A minibinder against a Bacteroidota recombinase

The starting design is a 63-residue helical minibinder. It lays its second helix across a largely helical face of the target, a recombinase from Bacteroidota, with a loop and its third helix alongside.

Target sequence: MKKTTIITSVVNGRIKRNRHLVTKIFQAYEGKNLKLTFESEGKKRSNPQNAYYWGVIVPLIQEGIFNEWGEYMSKEQVHEMLKYNCNYKEIVNENTGEIIRSVRSTSDNSTITQEDYHEKCRRLAFNYFNVEIPLPNEELTLKFK

Starting design: GLRELIEQARALPEGEDFLRFLGSPLSPLAARPPGAYTPEDLEEKAMEILRQFIPRIRARMAQ

A model of the two together, with the target as the first chain:
């Protein structure tokens, strides 16, 4: 039994974040009865992995995207991009045969899985945006440009 | 042109993954409002990005 999880936001009673992915998931389940479960993602907890992710990884990649590509993404957009590229599973659309990525919730990650996710984010930053992200507890050395 | 740059990128380590990233719906290029780029502008931007990416990765391979 397979469960698909999408992280989204609700503004004025409407889904905002990842609406495109939600639409693709609905298309994948066309003609089927669906069980929907709603839960709050929860408050961001202050712990070493979360502090490092939101305090170091996300901001440095955001700056790298602006510096290297001239594009602005909010921290939430950077987070969604990173999950799509570094923390996902694939789902087959049974009606069209299309393979789509289903972004996994990072709140479900074990400590080992979360460290693997962070390593993939660091590699993406280095390979795609020429940003060297320091490891946790390293002296912060930033390269701008 | 773009076709040649794509072929060069595809030959690099993780080049297929980068090309998939460059064209993905959540990439930084997709963050712009709809209609912010013409197809020609988007192609030129992609070429600019590839011209930056390819020599960087090649230089790292030589180390």
């Amino acid at each position: 039994m397979k469960k698909t999880t999408i992280i989204t936001s609700v503004v004025n009673g409407r889904i905002k974040r990842n609406r495109h992915l939600v639409t693709k998931i609905f298309q994948a389940y066309e003609g089927k009865n669906l069980k929907l479960t709603f839960e709050s993602e929860g408050k961001k907890r202050s712990n070493p992995q979360n502090a490092y992710y939101w305090g170091v990884i996300v901001p440095l990649i955001q700056e790298g995207i602006f510096n290297e590509w001239g594009e602005y993404m909010s921290k939430e957009q950077v987070h969604e991009m990173l999950k799509y590229n570094c923390n996902y599973k694939e789902i087959v659309n049974e009606n069209t045969g299309e393979i789509i990525r289903s972004v996994r919730s990072t709140s479900d990650n074990s400590t080992i899985t979360q460290e693997d996710y962070h390593e993939k984010c660091r590699r993406l930053a280095f390979n795609y945006f020429n940003v060297e992200i320091p490891l946790p507890n390293e002296e912060l050395t930033l390269k701008f440009k | 042109g773009l076709r040649e740059l794509i072929e060069q990128a595809r030959a690099l380590p993780e080049g297929e993954d980068f090309l998939r990233f460059l064209g993905s719906p959540l990439s930084p290029l997709a963050a712009r409002p709809p209609g912010a780029y013409t197809p020609e502008d988007l192609e030129e931007k992609a070429m600019e990005i590839l011209r930056q990416f390819i020599p960087r990765i090649r230089a790292r391979m030589a180390q």

The binder's F18, F21, L22, P28, L29 and I49 gather around the target's W69, with F21 also reaching M81, N85, Y128 and F129. At the edges, binder R32 and R56 form salt bridges with target E71 and E68. Residues numbered above 63 always belong to the target.

All structures and outcomes here are computed, and none has been tested by experiment. Each step mutates the parent, the best design so far, and is compared with it.

1. D17N/S24M/P25F gives a better predicted binder and becomes the parent. All three sites are on the second helix, and the old residues only grazed the target. In a shifted pose, N17 hydrogen-bonds to target R101, M24 lies against M81 and Y84, and F25 meets I65, W69, E71 and M73. Binder F21 gains I65 and L124, and F53 reaches Y128, while a few contacts elsewhere lapse. Larger nonpolar side chains plausibly cover this greasy surface more fully, though no mutation can be credited alone.

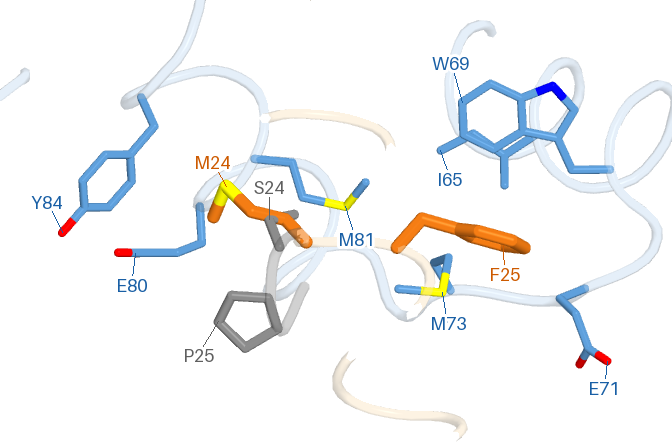
P25F and S24M near target I65, W69, M73, M81 and Y84, with the old binder laid onto the new pose, old side chains in gray, new ones in orange and target residues in blue. Here and below, any dashes link polar atoms that lie close in one sampled model; the discussion ignores those that don't recur across predictions.

2. With S27R/Q52I the modelled interface improves, and both mutations are carried forward. Position 27, on the second helix, has no lasting target contact as serine or arginine. Position 52, on the third, only brushes target E68 before and after. The contacts do not explain the gain.

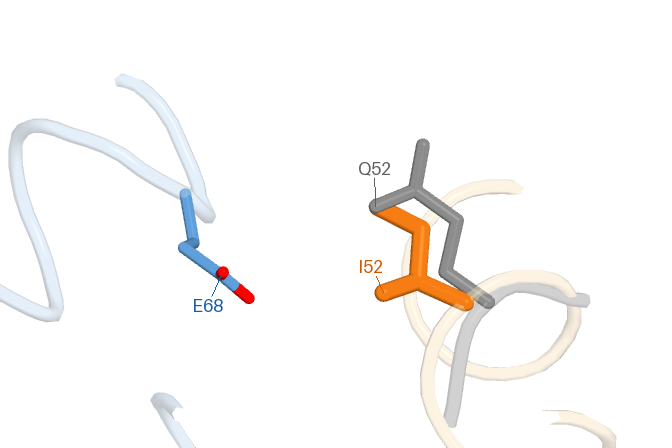
Q52I beside target E68.

3. E44R leaves predicted binding about the same, so the parent stays. Neither side chain at this third-helix position engages the target consistently, which probably explains why reversing the charge matters so little.

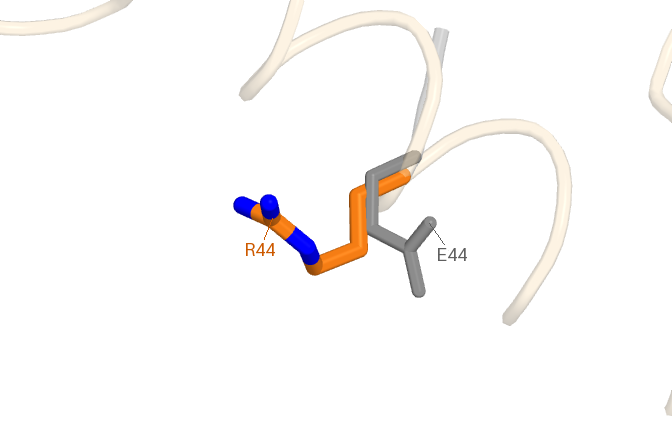
E44R, with no target residue close enough to be drawn.

4. L22Q/R32E/R56D makes a far poorer predicted binder, with no reliable placement on the target. In the parent, L22 rests against target W69, R32 pairs with E71 and hydrogen-bonds to the Y72 backbone, and R56 does likewise with E68 and the Y128 backbone. The mutations would set acids opposite both glutamates and a polar amide against the tryptophan. Any of these could contribute.

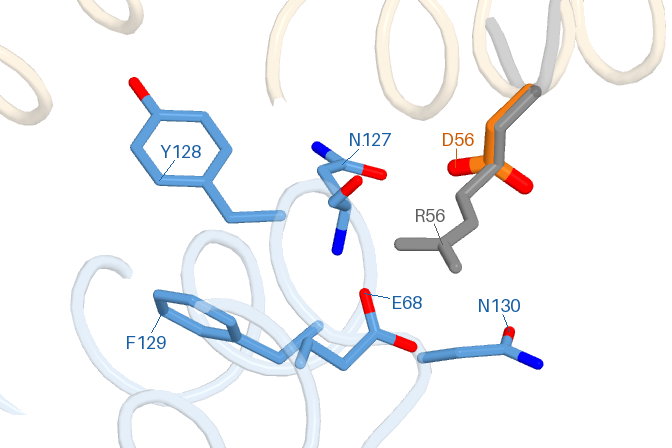
R56D near target E68, Y128 and N130, with the variant laid onto the earlier design's pose.

5. After R20K the modelled interface is essentially unchanged, and the parent is retained. On the second helix, R20 touches target R101, bringing two positive charges together. Lysine lies against Y84 instead. Trading one contact for another may simply balance out.

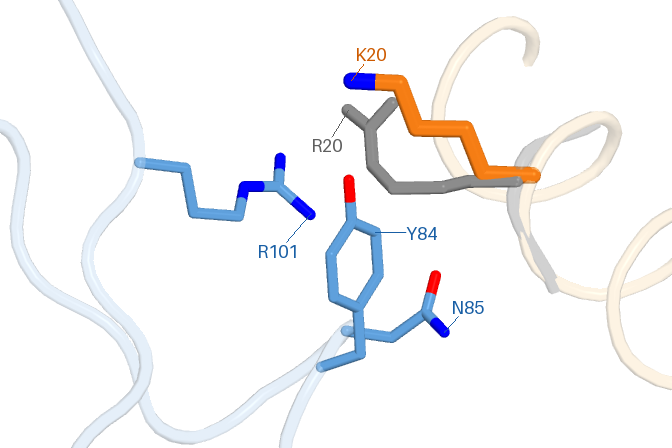
R20K among target Y84, N85 and R101.

6. The modelled interface deteriorates sharply with L29H/I49M, and the binder's position becomes uncertain. Parent L29, on the second helix, leans on target E71, while I49 meets W69 from the third. Histidine is more polar than leucine and methionine more flexible than isoleucine, so either might loosen the fit.

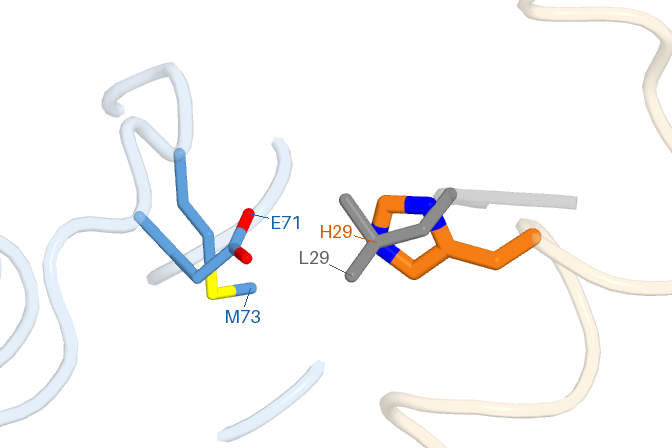
L29H beside target E71 and M73.

7. F25P/P28D/I52Q is a much poorer predicted binder, for which no dependable pose emerges. Restoring proline at 25 removes the ring that spans target I65, W69, E71 and M73. Aspartate puts a charge where P28 skimmed M73 and Q77, and position 52 reverts near E68. The lost ring is a plausible cause, but it is not isolated.

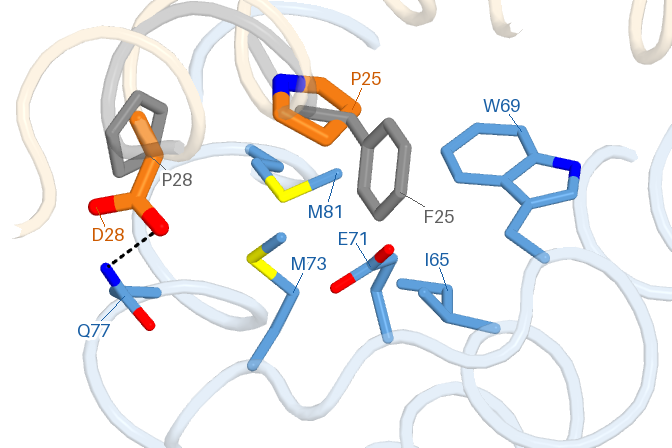
F25P and P28D near target I65, W69, E71, M73 and Q77.

8. Under N17R/F18M/F25M the modelled interface deteriorates severely, leaving no trustworthy pose. Arginine would face the like charge of target R101, where N17 made a hydrogen bond. Methionines replace F18, which touches W69 and Y128, and F25, which also touches W69. Flexible chains may be poor substitutes for flat rings on this aromatic surface.

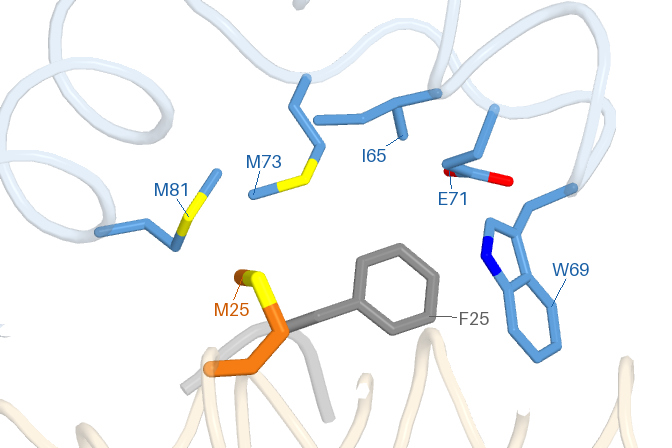
F25M near target I65, W69, E71 and M73.

9. F21W/F25M/I49L also yields a far poorer predicted binder that cannot be placed with confidence. All three parent residues touch target W69. F21 sits at the heart of the interface, bordered also by I65, M81, N85, L124, Y128 and F129, where tryptophan may be too bulky. F25M and I49L could equally be responsible.

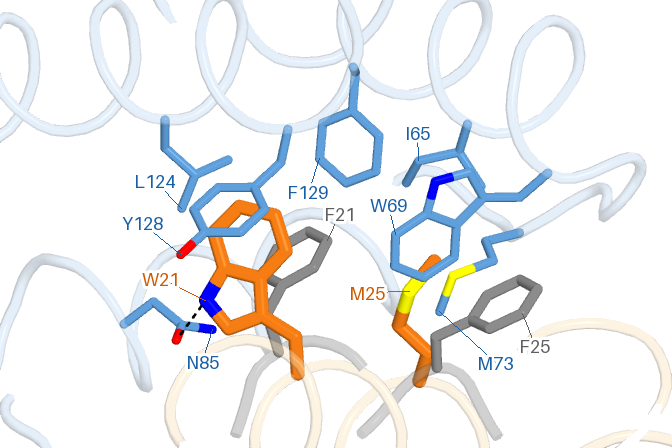
F21W and F25M among target I65, W69, M73, L124, Y128 and F129.

10. F18I is a poorer predicted binder. Isoleucine keeps contact with target Y128 but loses W69 and the backbone hydrogen bond to Y128. Binder I57 gains a contact with Y128, evidently too little to compensate. This lone mutation suggests that position 18 needs the reach and shape of phenylalanine to span both target rings.

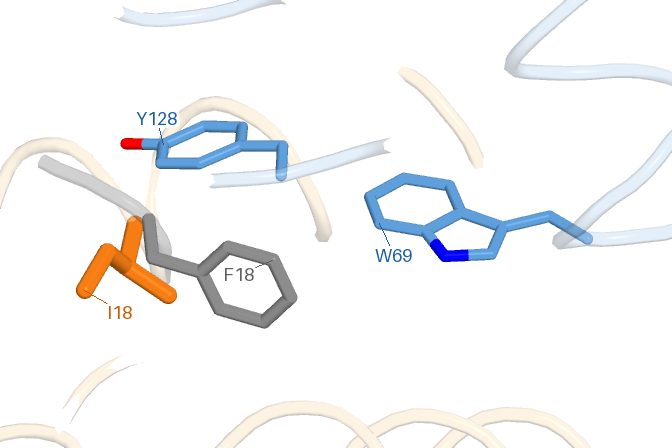
F18I beside target W69 and Y128.

11. P28Y improves the modelled interface and becomes the new parent. Proline made only glancing contact with target M73 and Q77, whereas tyrosine settles against both and extends to M81. Binder K45 also gains a salt bridge with E71, and R20 meets N85. The ring probably covers methionine surface that proline left open.

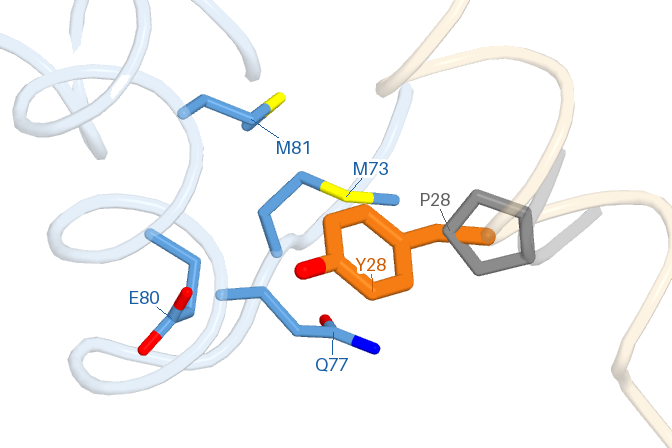
P28Y near target M73, Q77, E80 and M81.

12. With F18V/L29R/R56K the design is a much poorer predicted binder and has no convincing pose. Valine shortens the residue spanning target W69 and Y128, echoing step 10. Arginine replaces the leucine against E71. Lysine keeps the charge at 56 but may not reach both E68 and the Y128 backbone as arginine's forked tip does. Their separate effects are unknown.

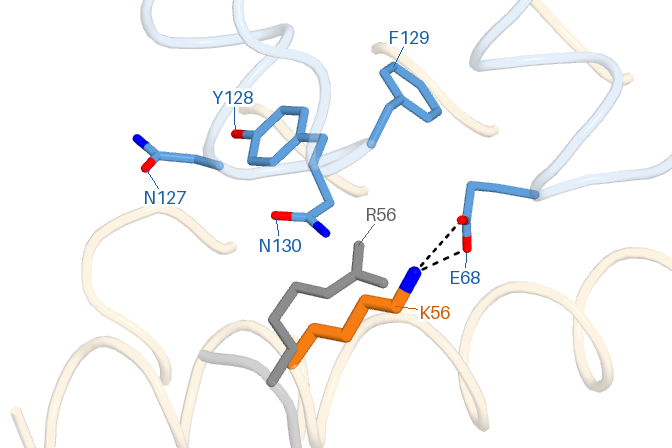
R56K near target E68, Y128 and N130.

13. R32K/I49L makes the modelled interface deteriorate greatly. In the loop, K32 keeps the salt bridge with target E71 but loses the hydrogen bond to the Y72 backbone, which binder Y28 now makes. L49 still touches W69. Elsewhere, F21 loses I65 and Y28 loses M81. The central fit may have loosened, but these modest changes do not fully explain so large a decline.

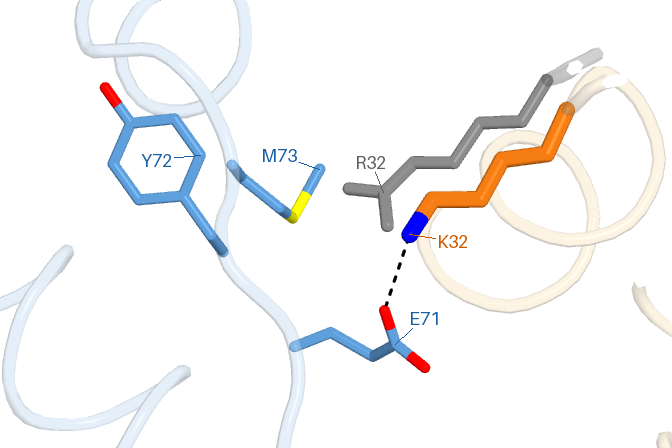
R32K beside target E71, Y72 and M73.

14. F18Y/I52S gives a poorer predicted binder. Y18 preserves the phenylalanine's contacts and adds a hydrogen bond to target W69, while S52 gives up the faint contact with E68. Binder K45 loses its salt bridge with E71, and R20 leaves N85. The added hydroxyl may disturb the fit, or the smaller residue at 52 may be the cost.

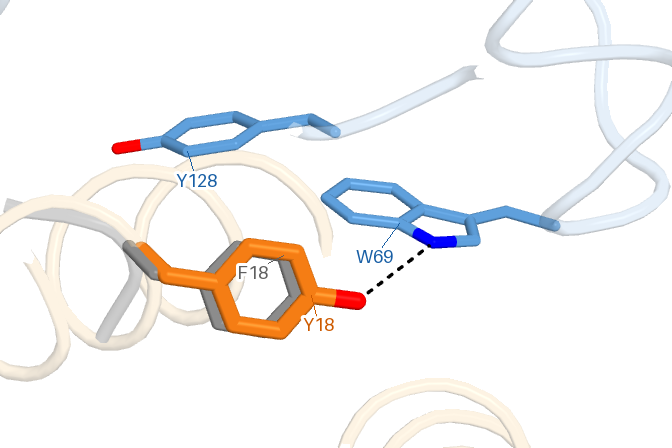
F18Y beside target W69 and Y128.

15. L22Y/F25Y/K45R causes the modelled interface to deteriorate so far that no credible pose remains. Parent L22 and F25 lie against target W69, and K45 hydrogen-bonds to its backbone while pairing with E71. Each replacement is larger, so crowding around W69 is one possible reason.

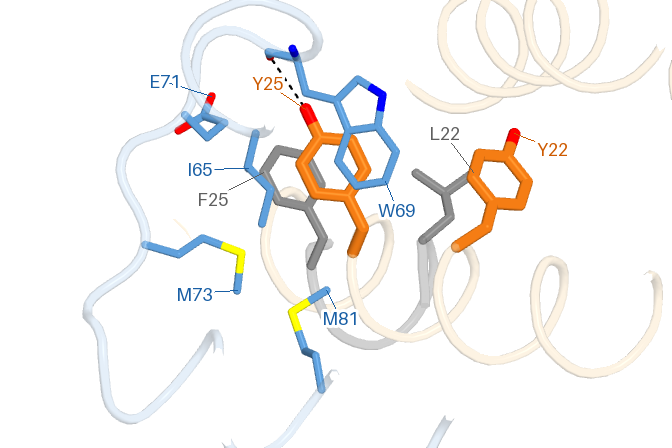
F25Y and L22Y near target I65, W69, E71 and M73.

16. M24I/R32Y/I57Q is a poorer predicted binder, and the parent stands. I24 keeps target M81 and Y84 but no longer reaches E80. Y32 makes no lasting contact, forfeiting the links to E71 and Y72, while position 57 still only grazes N127. Binder F21 also loses I65, and L22 loses W69. The missing salt bridge is a likely contributor, though it is not tested alone.

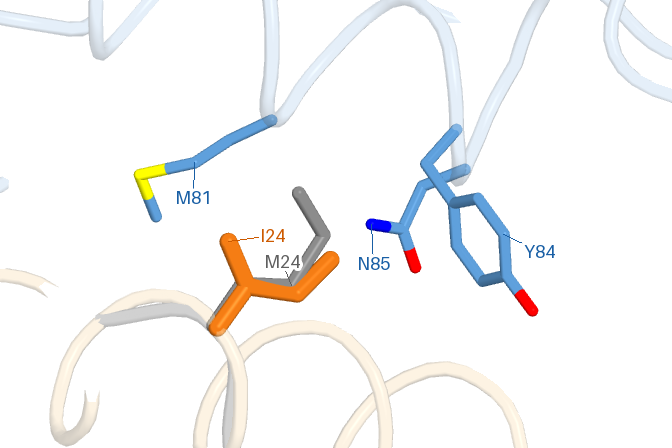
M24I near target M81, Y84 and N85, with the old binder laid onto the new pose.

The best design comes from step 11 and carries D17N/S24M/P25F/S27R/P28Y/Q52I. It is a far better predicted binder than the start, with a confidently modelled interface.

Final design: GLRELIEQARALPEGENFLRFLGMFLRYLAARPPGAYTPEDLEEKAMEILRIFIPRIRARMAQ

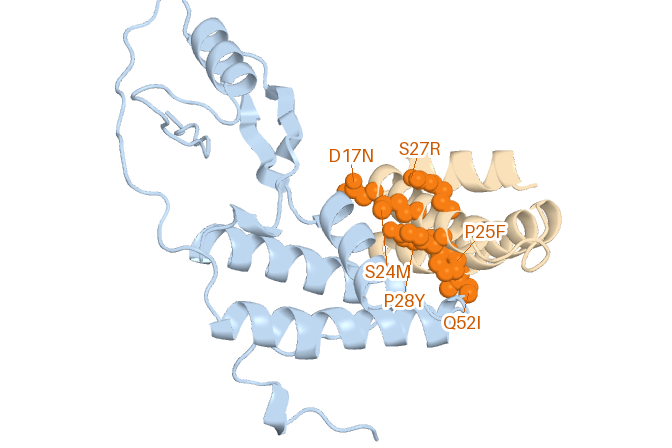
The whole final complex, with the target in pale blue, the binder in pale orange and side chains that differ from the start as orange spheres.

The predictions favor a nonpolar, aromatic face on the second helix. Phenylalanines at binder positions 18, 21 and 25 surround target W69 and reach I65, M73, M81 and Y128, supported by L22 and I49. Methionine at 24 and tyrosine at 28 extend the cover toward Y84 and Q77. Only F18 and Y28 are supported by single mutations; the other preferences rest on grouped changes.

Around this core, the models favor R32 and K45 facing target E71, R56 facing E68, and a neutral hydrogen-bonding residue at 17 beside R101. Binder Y37 and R60 add hydrogen bonds but are never varied. Positions 20 and 44 tolerate the substitutions tried. The predictions argue against acids opposite the target's glutamates, against shrinking or enlarging the residues around W69, and against assuming that a conservative swap is harmless there or at the flanking arginines.